Fitting a nanobody to a DsrE family protein

A bulky tryptophan is the landmark of this site on a DsrE family protein from Weissella soli. It sits on a helical stretch beside an isoleucine and a proline, with a loop carrying an aspartate nearby. The binder is a nanobody, numbered sequentially along its chain, as is the target.

Target sequence: MDVIFHIDETIKWPTVLSNLKHMNEWYKQTGTTGTIELLINGEAVEQAMKASDVNFTEMIDRNIKIAVCQNSLDQRQIAKEDLKDAVSLVVPSGVVELAIKQQQGYSYIKP

Starting binder: DVQLVESGGGLVQPGGSLRLSCAASESISSIFFLAWYRQGPGEQRELVAVIFRRGRTSYADSVKGRFTISRDNAKNMVYLLMSNLRPEDTAVYYCNRDDDGPWGQGTQVTVSS

Computed backbone of the complex, before any changes:
Amino acid sequence: MDVIFHIDETIKWPTVLSNLKHMNEWYKQTGTTGTIELLINGEAVEQAMKASDVNFTEMIDRNIKIAVCQNSLDQRQIAKEDLKDAVSLVVPSGVVELAIKQQQGYSYIKP
Amino acid sequence: DVQLVESGGGLVQPGGSLRLSCAASESISSIFFLAWYRQGPGEQRELVAVIFRRGRTSYADSVKGRFTISRDNAKNMVYLLMSNLRPEDTAVYYCNRDDDGPWGQGTQVTVSS
């Protein structure tokens, strides 16, 4: 089972982090395999910066794929080298990534 | 485990102010985020304000410019200063470090003329 979580507002980090934790636990408890991706766009890309307060390594299981929207970075003048090492990839457009993954059969979850 | 106890609620007129307090049973200095939530009559609980470990804050649109979250690590306290209160702000307010609980009893805020 493949899922893509979406965060685009900073206020949502507590909810998204909790939901990622529960989904990952459910995968382990049930033996479910597949990809859990977190797509970050909008203002939420600010927490993907090395300088931010959110510690991805401690708060997000390393099996979770973290994708960041390039357009959102450009709008905020954030350079790729300023992103946390835990970020798995930078996609050209967050909305296109969401569409592609849903076309591939990913379940879309926006908490 | 860490217990969070809310206080400071009450009855206030529209346009008024209240400061809510959240007392932690243990040190909060290492907690990555602390947040205030509220639940109005017949509504789902919503997150209204979050403060991260290094002091960055974020707010729901419905309270931006009126509410201020803060933390005092030395006193193990989190505060919510609510200004220019509206009837829509009537709710039980909860402080939490995890969106899924456990939840305390909360503190009732009632905004009524």
């Amino acid at each position: 089972m493949d899922v893509i979580f979406h965060i685009d507002e900073t206020i949502k980090w507590p909810t998204v982090l909790s939901n990622l934790k529960h989904m990952n636990e459910w995968y382990k408890q049930t033996g479910t395999t597949g990809t859990i991706e977190l797509l970050i766009n909008g203002e939420a890309v600010e927490q993907a910066m090395k300088a931010s307060d959110v510690n991805f390594t401690e708060m997000i299981d390393r099996n979770i794929k973290i994708a960041v929207c390039q357009n959102s970075l450009d709008q905020r003048q954030i350079a790729k080298e300023d992103l946390k090492d835990a970020v798995s990839l930078v996609v050209p457009s967050g909305v296109v990534e969401l569409a592609i993954k849903q076309q591939q059969g990913y379940s879309y979850i926006k908490p | 485990d860490v217990q969070l106890v809310e206080s400071g609620g009450g009855l206030v007129q529209p346009g008024g102010s209240l400061r809510l307090s959240c007392a932690a049973s243990e040190s909060i200095s290492s907690i990555f985020f602390l947040a205030w939530y509220r639940q109005g009559p017949g509504e789902q609980r919503e997150l209204v304000a979050v403060i991260f470990r290094r002091g960055r804050t974020s707010y729901a649109d419905s309270v931006k410019g009126r509410f201020t979250i803060s933390r005092d690590n030395a006193k193990n306290m989190v505060y919510l200063l609510m200004s220019n209160l509206r009837p829509e702000d009537t709710a039980v307010y909860y402080c939490n470090r995890d969106d899924d609980g456990p939840w305390g009893q909360g503190t009732q805020v009632t905004v009524s003329s």

Nothing here is measured in a lab: the structures are computed, and each effect is called from the predicted interface. Every step modifies the running best, and its swaps carry forward only if the result ranks higher. Swaps always name binder residues.

The first step pairs Phe32→Leu in CDR1 with Ser58→Arg in CDR2. Phe32 rests against the target's Asn55, Glu58 and Met59, while Ser58 lies on its Thr10 and Ile11, hydrogen-bonding to the Ile11 backbone. The complex is predicted to be looser than with the running best. No reliable pose emerges; a long arginine may not fit where serine sits.

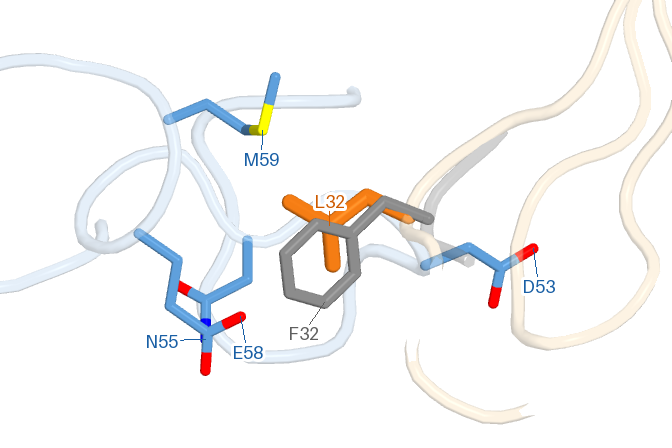
Phe32→Leu near the target's Asn55, Glu58 and Met59, with the old side chain gray, the new one orange and target residues blue. These views use one predicted model apiece and draw its polar contacts as dashes; the text follows the consensus of the predictions, so the two can differ.

Next come Arg53→Tyr and Gly55→Met in CDR2. Arg53 grazes the target's Asp53, with which Gly55 makes a backbone hydrogen bond. The model suggests lower affinity than before, and the binder's placement is uncertain. Glycine permits backbone angles that other residues resist, so methionine may strain the loop.

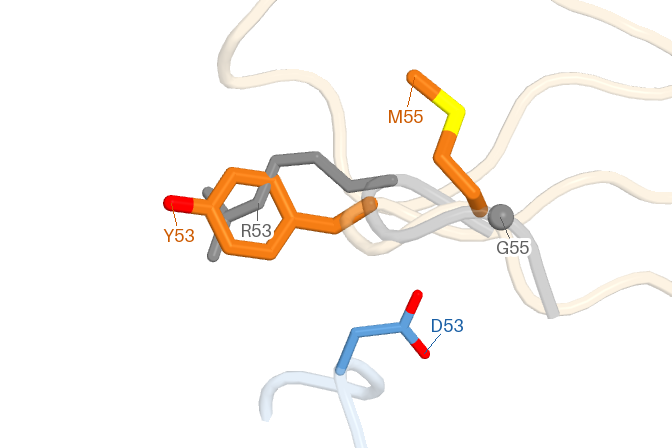
Gly55→Met and Arg53→Tyr beside the target's Asp53.

Arg54→Tyr in CDR2 comes with Asp98→Thr in CDR3. Arg54 lies against the target's Asp53 and shares a backbone hydrogen bond with it; Asp98 only brushes the target's Ser18 and Lys21. Binding drops, per the model, with no dependable pose. Removing a positive charge beside an aspartate is one possible cost.

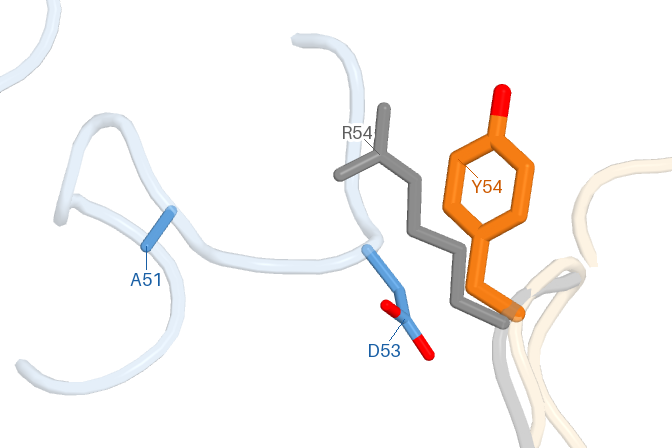
Arg54→Tyr with the target's Ala51 and Asp53.

Gly55→Tyr and Arg56→Tyr change two residues that make backbone hydrogen bonds with the target's Asp53. Arg56 also forms a salt bridge to the target's Glu46. Against the running best, this variant's predicted binding is worse. Its pose is unresolved, and two adjacent rings may crowd the loop.

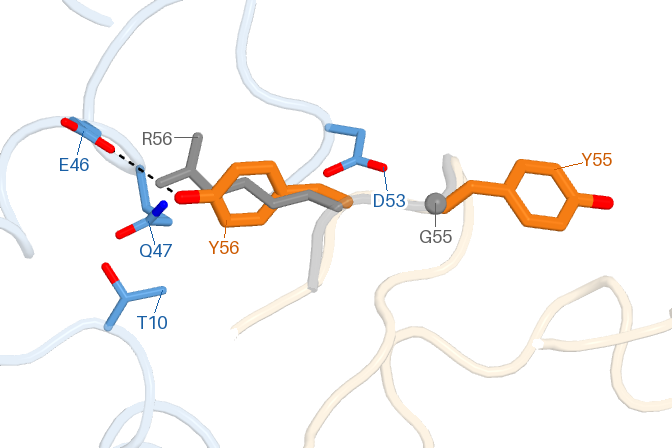
Arg56→Tyr and Gly55→Tyr among the target's Glu46, Gln47 and Asp53.

Phe52→Lys and Gly55→Asp alter CDR2 where Phe52 leans on the target's Trp13 and Val54 and Gly55 bonds to its Asp53. Think of the pair as a predicted downgrade to binding. No trustworthy pose results. Lysine brings charge to a greasy patch, and the new aspartate may repel the target's.

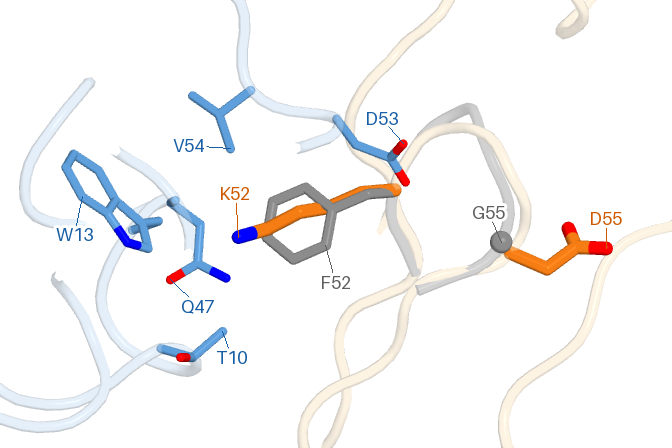
Phe52→Lys and Gly55→Asp, laid onto the earlier design's pose, near the target's Trp13, Asp53 and Val54.

Phe33→Leu and Phe52→Pro replace two rings: CDR1's Phe33 covers the target's Pro14, Leu17 and Met59, and Phe52 meets its Trp13 and Val54. The computed binding outlook is negative, without a clear pose. Both swaps shrink the hydrophobic surface, and proline may also distort the backbone.

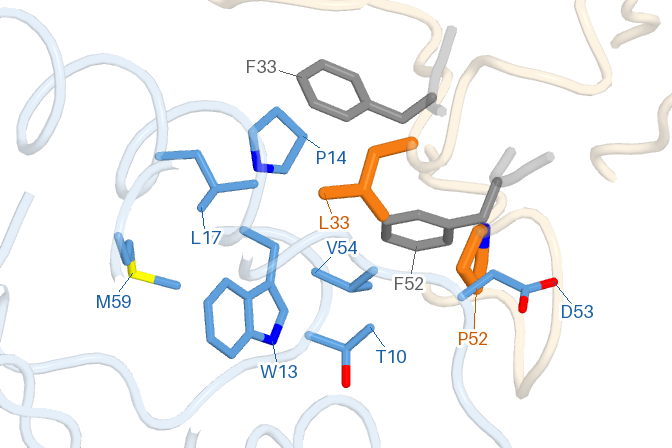
Phe33→Leu and Phe52→Pro facing the target's Trp13, Pro14, Leu17, Val54 and Met59.

Val50→Ile in CDR2 accompanies Asp99→Ser in CDR3. Val50 sits on the target's Ile11 and Pro14, and Asp99 touches and hydrogen-bonds to its Thr15. The modelled complex is likely looser than the running best, and its arrangement is unclear. Isoleucine may overfill a snug spot, or serine may be a poorer partner for the threonine hydroxyl.

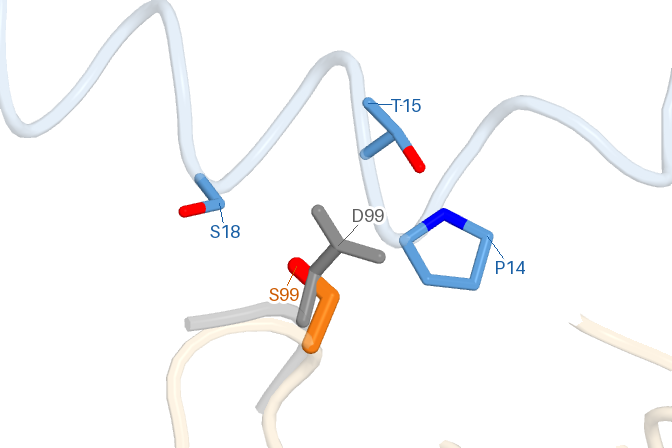
Asp99→Ser near the target's Pro14, Thr15 and Ser18.

Arg54→Lys and Ser58→Ala follow, with Arg54 bonded to the target's Asp53 and Ser58 lying on its Thr10 and Ile11. The model suggests higher affinity, and this becomes the running best. Lys54 keeps arginine's contacts, while Ala58 keeps the packing but gives up the hydrogen bond to Ile11. A small nonpolar group may suit that surface, though either swap could be responsible. The gain comes despite the binder's Asp61 now lying near the target's like-charged Glu9.

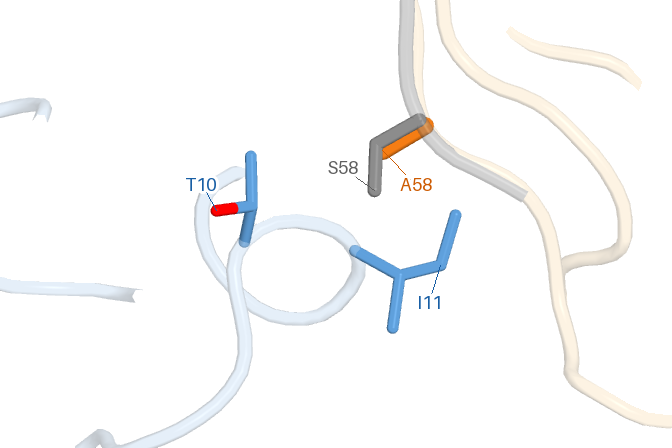
Ser58→Ala against the target's Thr10 and Ile11.

Gly55→Arg and Ala58→Thr act on the glycine bonded to the target's Asp53 and the alanine resting on its Thr10 and Ile11. Binding drops sharply, per the model, and no convincing pose remains. Both swaps add bulk where room may be scarce.

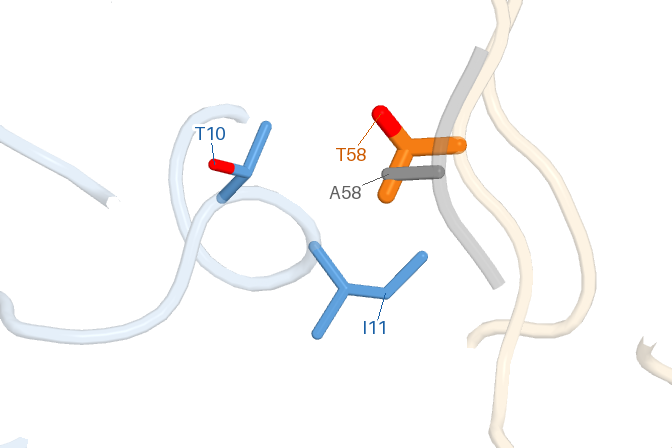
Ala58→Thr beside the target's Thr10 and Ile11.

Phe33→Met is paired with Asp100→Gln in CDR3. Phe33 currently contacts the target's Pro14 and Met59; Asp100 hydrogen-bonds to its Ser18 and His22. The variant's predicted binding is worse. Met33 adds contact with the target's Trp13 and Leu17, but Gln100 merely rests on His22, and the binder's Asp99 takes over bonding to Ser18. Wider contact from a flexible chain may not repay losing a rigid ring and the histidine hydrogen bond.

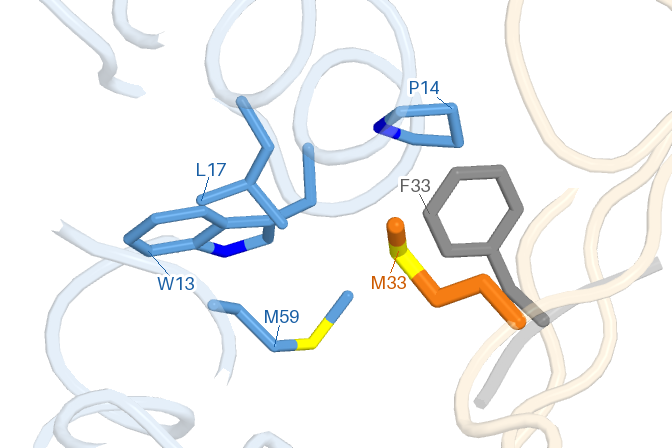
Phe33→Met among the target's Trp13, Pro14, Leu17 and Met59.

Asp98→Gly and Asp99→Glu change CDR3, where Asp98 skims the target's Ser18 and Asp99 hydrogen-bonds to its Thr15. Think of them as a predicted upgrade; both carry forward. Gly98 has no lasting target contact, Glu99 keeps the bond and packing at Thr15, and Asp100 stops packing on the target's His22. The contacts do not explain the gain, though a freer loop and a longer acid might reach Thr15 more comfortably.

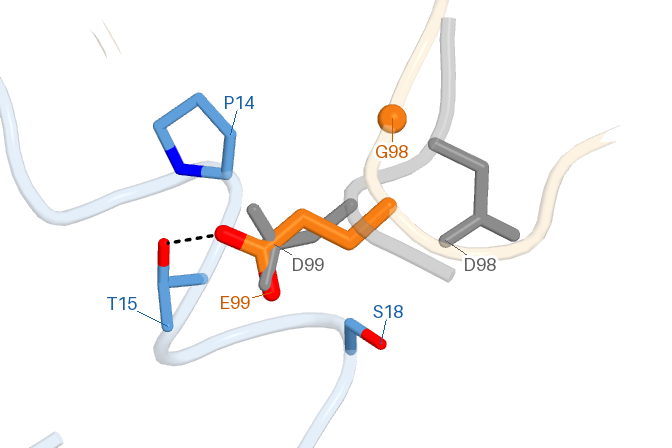
Asp99→Glu and Asp98→Gly near the target's Pro14, Thr15 and Ser18.

Lys54→Thr and Arg56→Val replace the lysine bonded to the target's Asp53 and the arginine paired with its Glu46. The computed binding outlook is negative. Thr54 still touches Asp53 but loses the backbone hydrogen bond, Val56 hardly reaches the target's Gln47, and Phe52 slips off Asp53. These short, branched side chains seem to loosen the loop's hold.

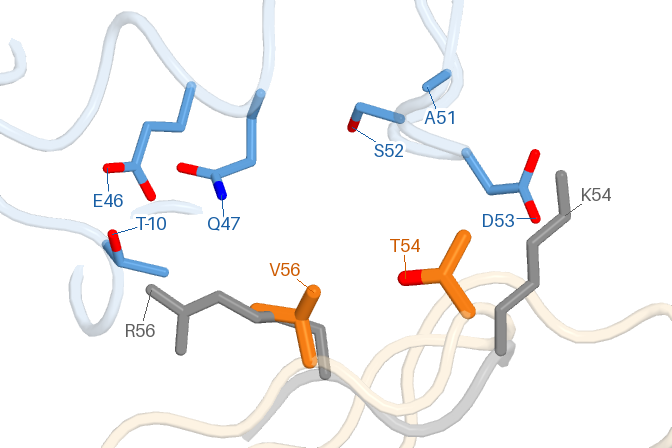
Lys54→Thr and Arg56→Val near the target's Glu46, Gln47 and Asp53.

Phe52→His and Arg53→Asn come next. Phe52 nestles against the target's Trp13, Asp53 and Val54, while Arg53 just reaches Asp53. The complex is predicted to be much looser, with no settled pose. Histidine keeps a ring but is smaller and more polar, probably a poor match for this patch.

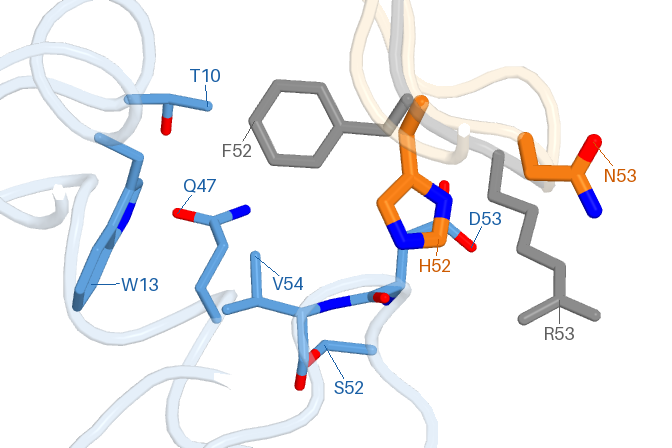
Phe52→His and Arg53→Asn, laid onto the earlier design's pose, near the target's Trp13, Asp53 and Val54.

Phe33→Ala and Gly55→Ser alter the ring over the target's Pro14, Leu17 and Met59 and the glycine now only grazing its Asp53. The model suggests far lower affinity and cannot place the binder reliably. Alanine probably leaves a hollow, and even serine may restrict the loop.

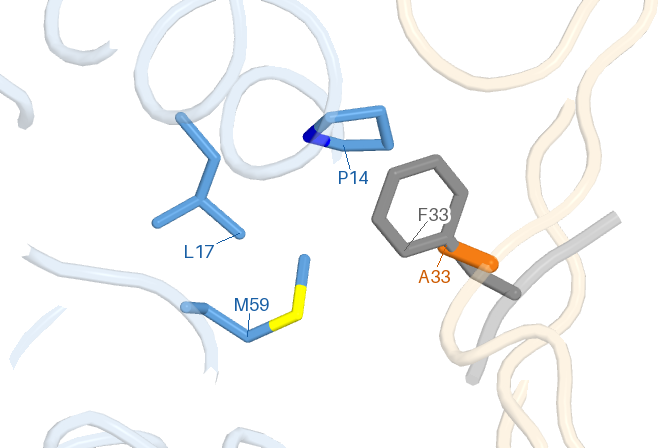
Phe33→Ala opposite the target's Pro14, Leu17 and Met59.

Arg53→Tyr returns, now with Tyr59→Val in CDR2. The old residues make only glancing contact, with the target's Asp53 and Ile11 respectively. Binding falls steeply, per the model. Tyr53 now lies against Asp53 and Val59 still skims Ile11, but Phe32 and Phe33 leave the target's Met59, and Phe32 also leaves its Glu58. The contacts do not settle the cause; the old residues may help shape the binder itself.

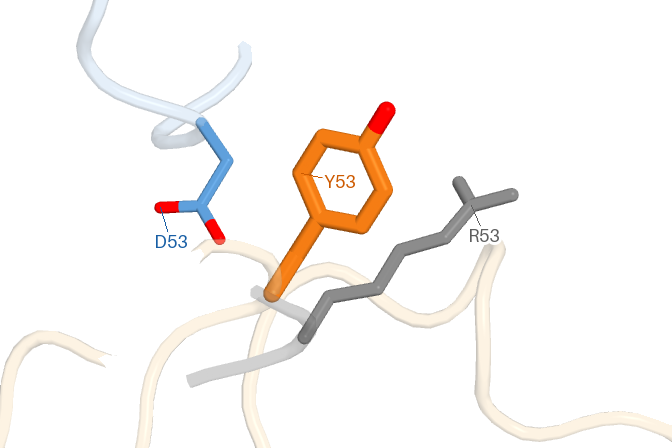
Arg53→Tyr beside the target's Asp53.

Phe32→Asp and Arg56→Leu replace the ring on the target's Asn55, Glu58 and Met59 and the salt bridge to its Glu46. Predicted binding is better, making this the running best. Asp32 only brushes Asn55, while Leu56 fits against the target's Gln47 and Asp53, and both Leu56 and Gly55 make backbone hydrogen bonds with Asp53. Meanwhile Phe33 loses the target's Met59, Val50 its Ile11 and Phe52 its Trp13. A better-seated CDR2 may outweigh those losses, though neither swap is tested alone.

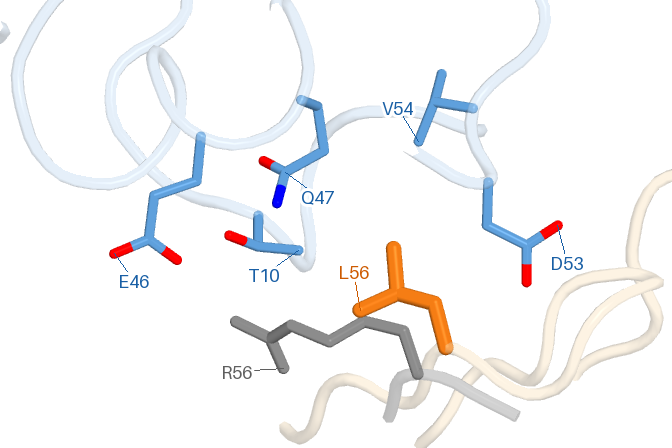
Arg56→Leu among the target's Glu46, Gln47 and Asp53.

Lys54→Arg restores the original residue where lysine bonds to the target's Asp53, and Gly98→Phe fills a position with no stable target contact. Think of this as a large predicted downgrade. Arg54 keeps lysine's contacts, Phe98 finds no steady partner, and Asp32 and Phe52 pick up the target's Met59 and Trp13 respectively. The contacts leave the loss unexplained, though an unpartnered ring might disturb CDR3.

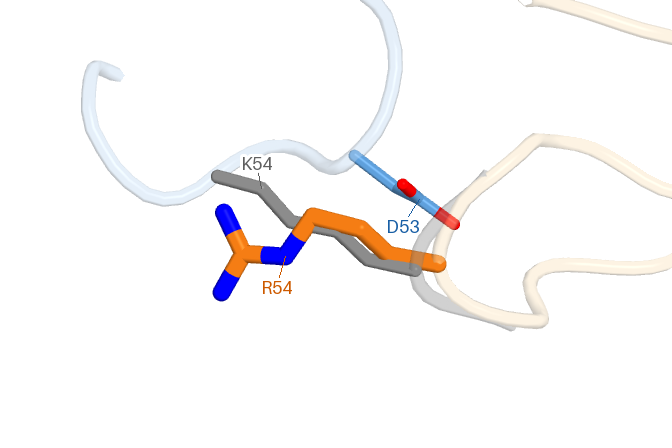
Lys54→Arg beside the target's Asp53.

Leu56→Asn and Ala58→Ser put polar groups where leucine meets the target's Gln47 and Asp53 and alanine meets its Thr10 and Ile11. The computed binding outlook is strongly negative. Asn56 scarcely touches Asp53 and loses the backbone hydrogen bond, while Ser58 keeps only Ile11. Phe33 regains the target's Leu17, but the lost CDR2 contacts probably matter more.

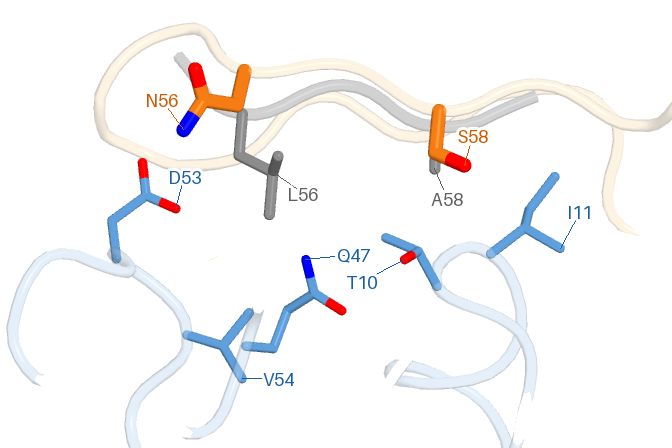
Leu56→Asn and Ala58→Ser near the target's Thr10, Ile11, Gln47 and Asp53.

The best design overall carries Phe32→Asp, Arg54→Lys, Arg56→Leu, Ser58→Ala, Asp98→Gly and Asp99→Glu. It is predicted to bind far better than the start, with moderate confidence in the modelled interface.

Final binder: DVQLVESGGGLVQPGGSLRLSCAASESISSIDFLAWYRQGPGEQRELVAVIFRKGLTAYADSVKGRFTISRDNAKNMVYLLMSNLRPEDTAVYYCNRGEDGPWGQGTQVTVSS

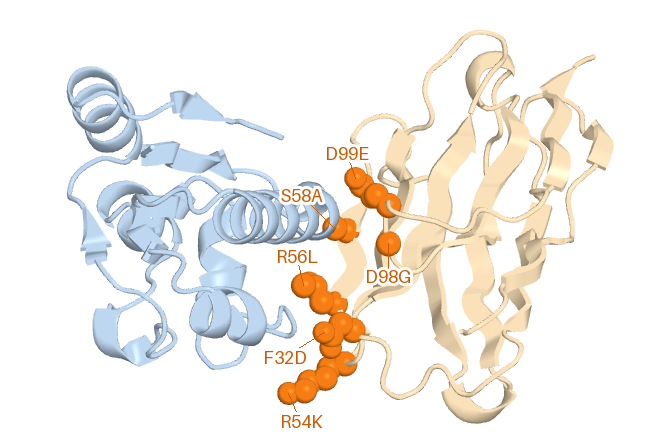
The whole final complex, target pale blue and binder pale orange, with side chains that differ from the start as orange spheres.

Because every step changes two residues, what this target wants is inferred from pairs. The predictions favor a CDR2 that holds the target's Asp53 through backbone hydrogen bonds from Lys54, Gly55 and Leu56, with the leucine also against the target's Gln47. They favor nonpolar cover for the helical patch: Phe33 and Val50 on the target's Pro14, framework Leu47 on its Ile11 and Pro14, and a small Ala58 on its Thr10 and Ile11. Phe52 supplies a ring against the target's Asp53 and Val54. In CDR3, the acids Glu99 and Asp100 hydrogen-bond to the target's Thr15 and His22, next to a glycine at 98.

The predictions disfavor any side chain tried at binder position 55, replacing the phenylalanines at 33 and 52, going larger than alanine at 58, and disturbing Arg53 or Tyr59. The ring at 32, the salt bridge to the target's Glu46 and even close packing on its Trp13 appear dispensable when CDR2 sits well on Asp53.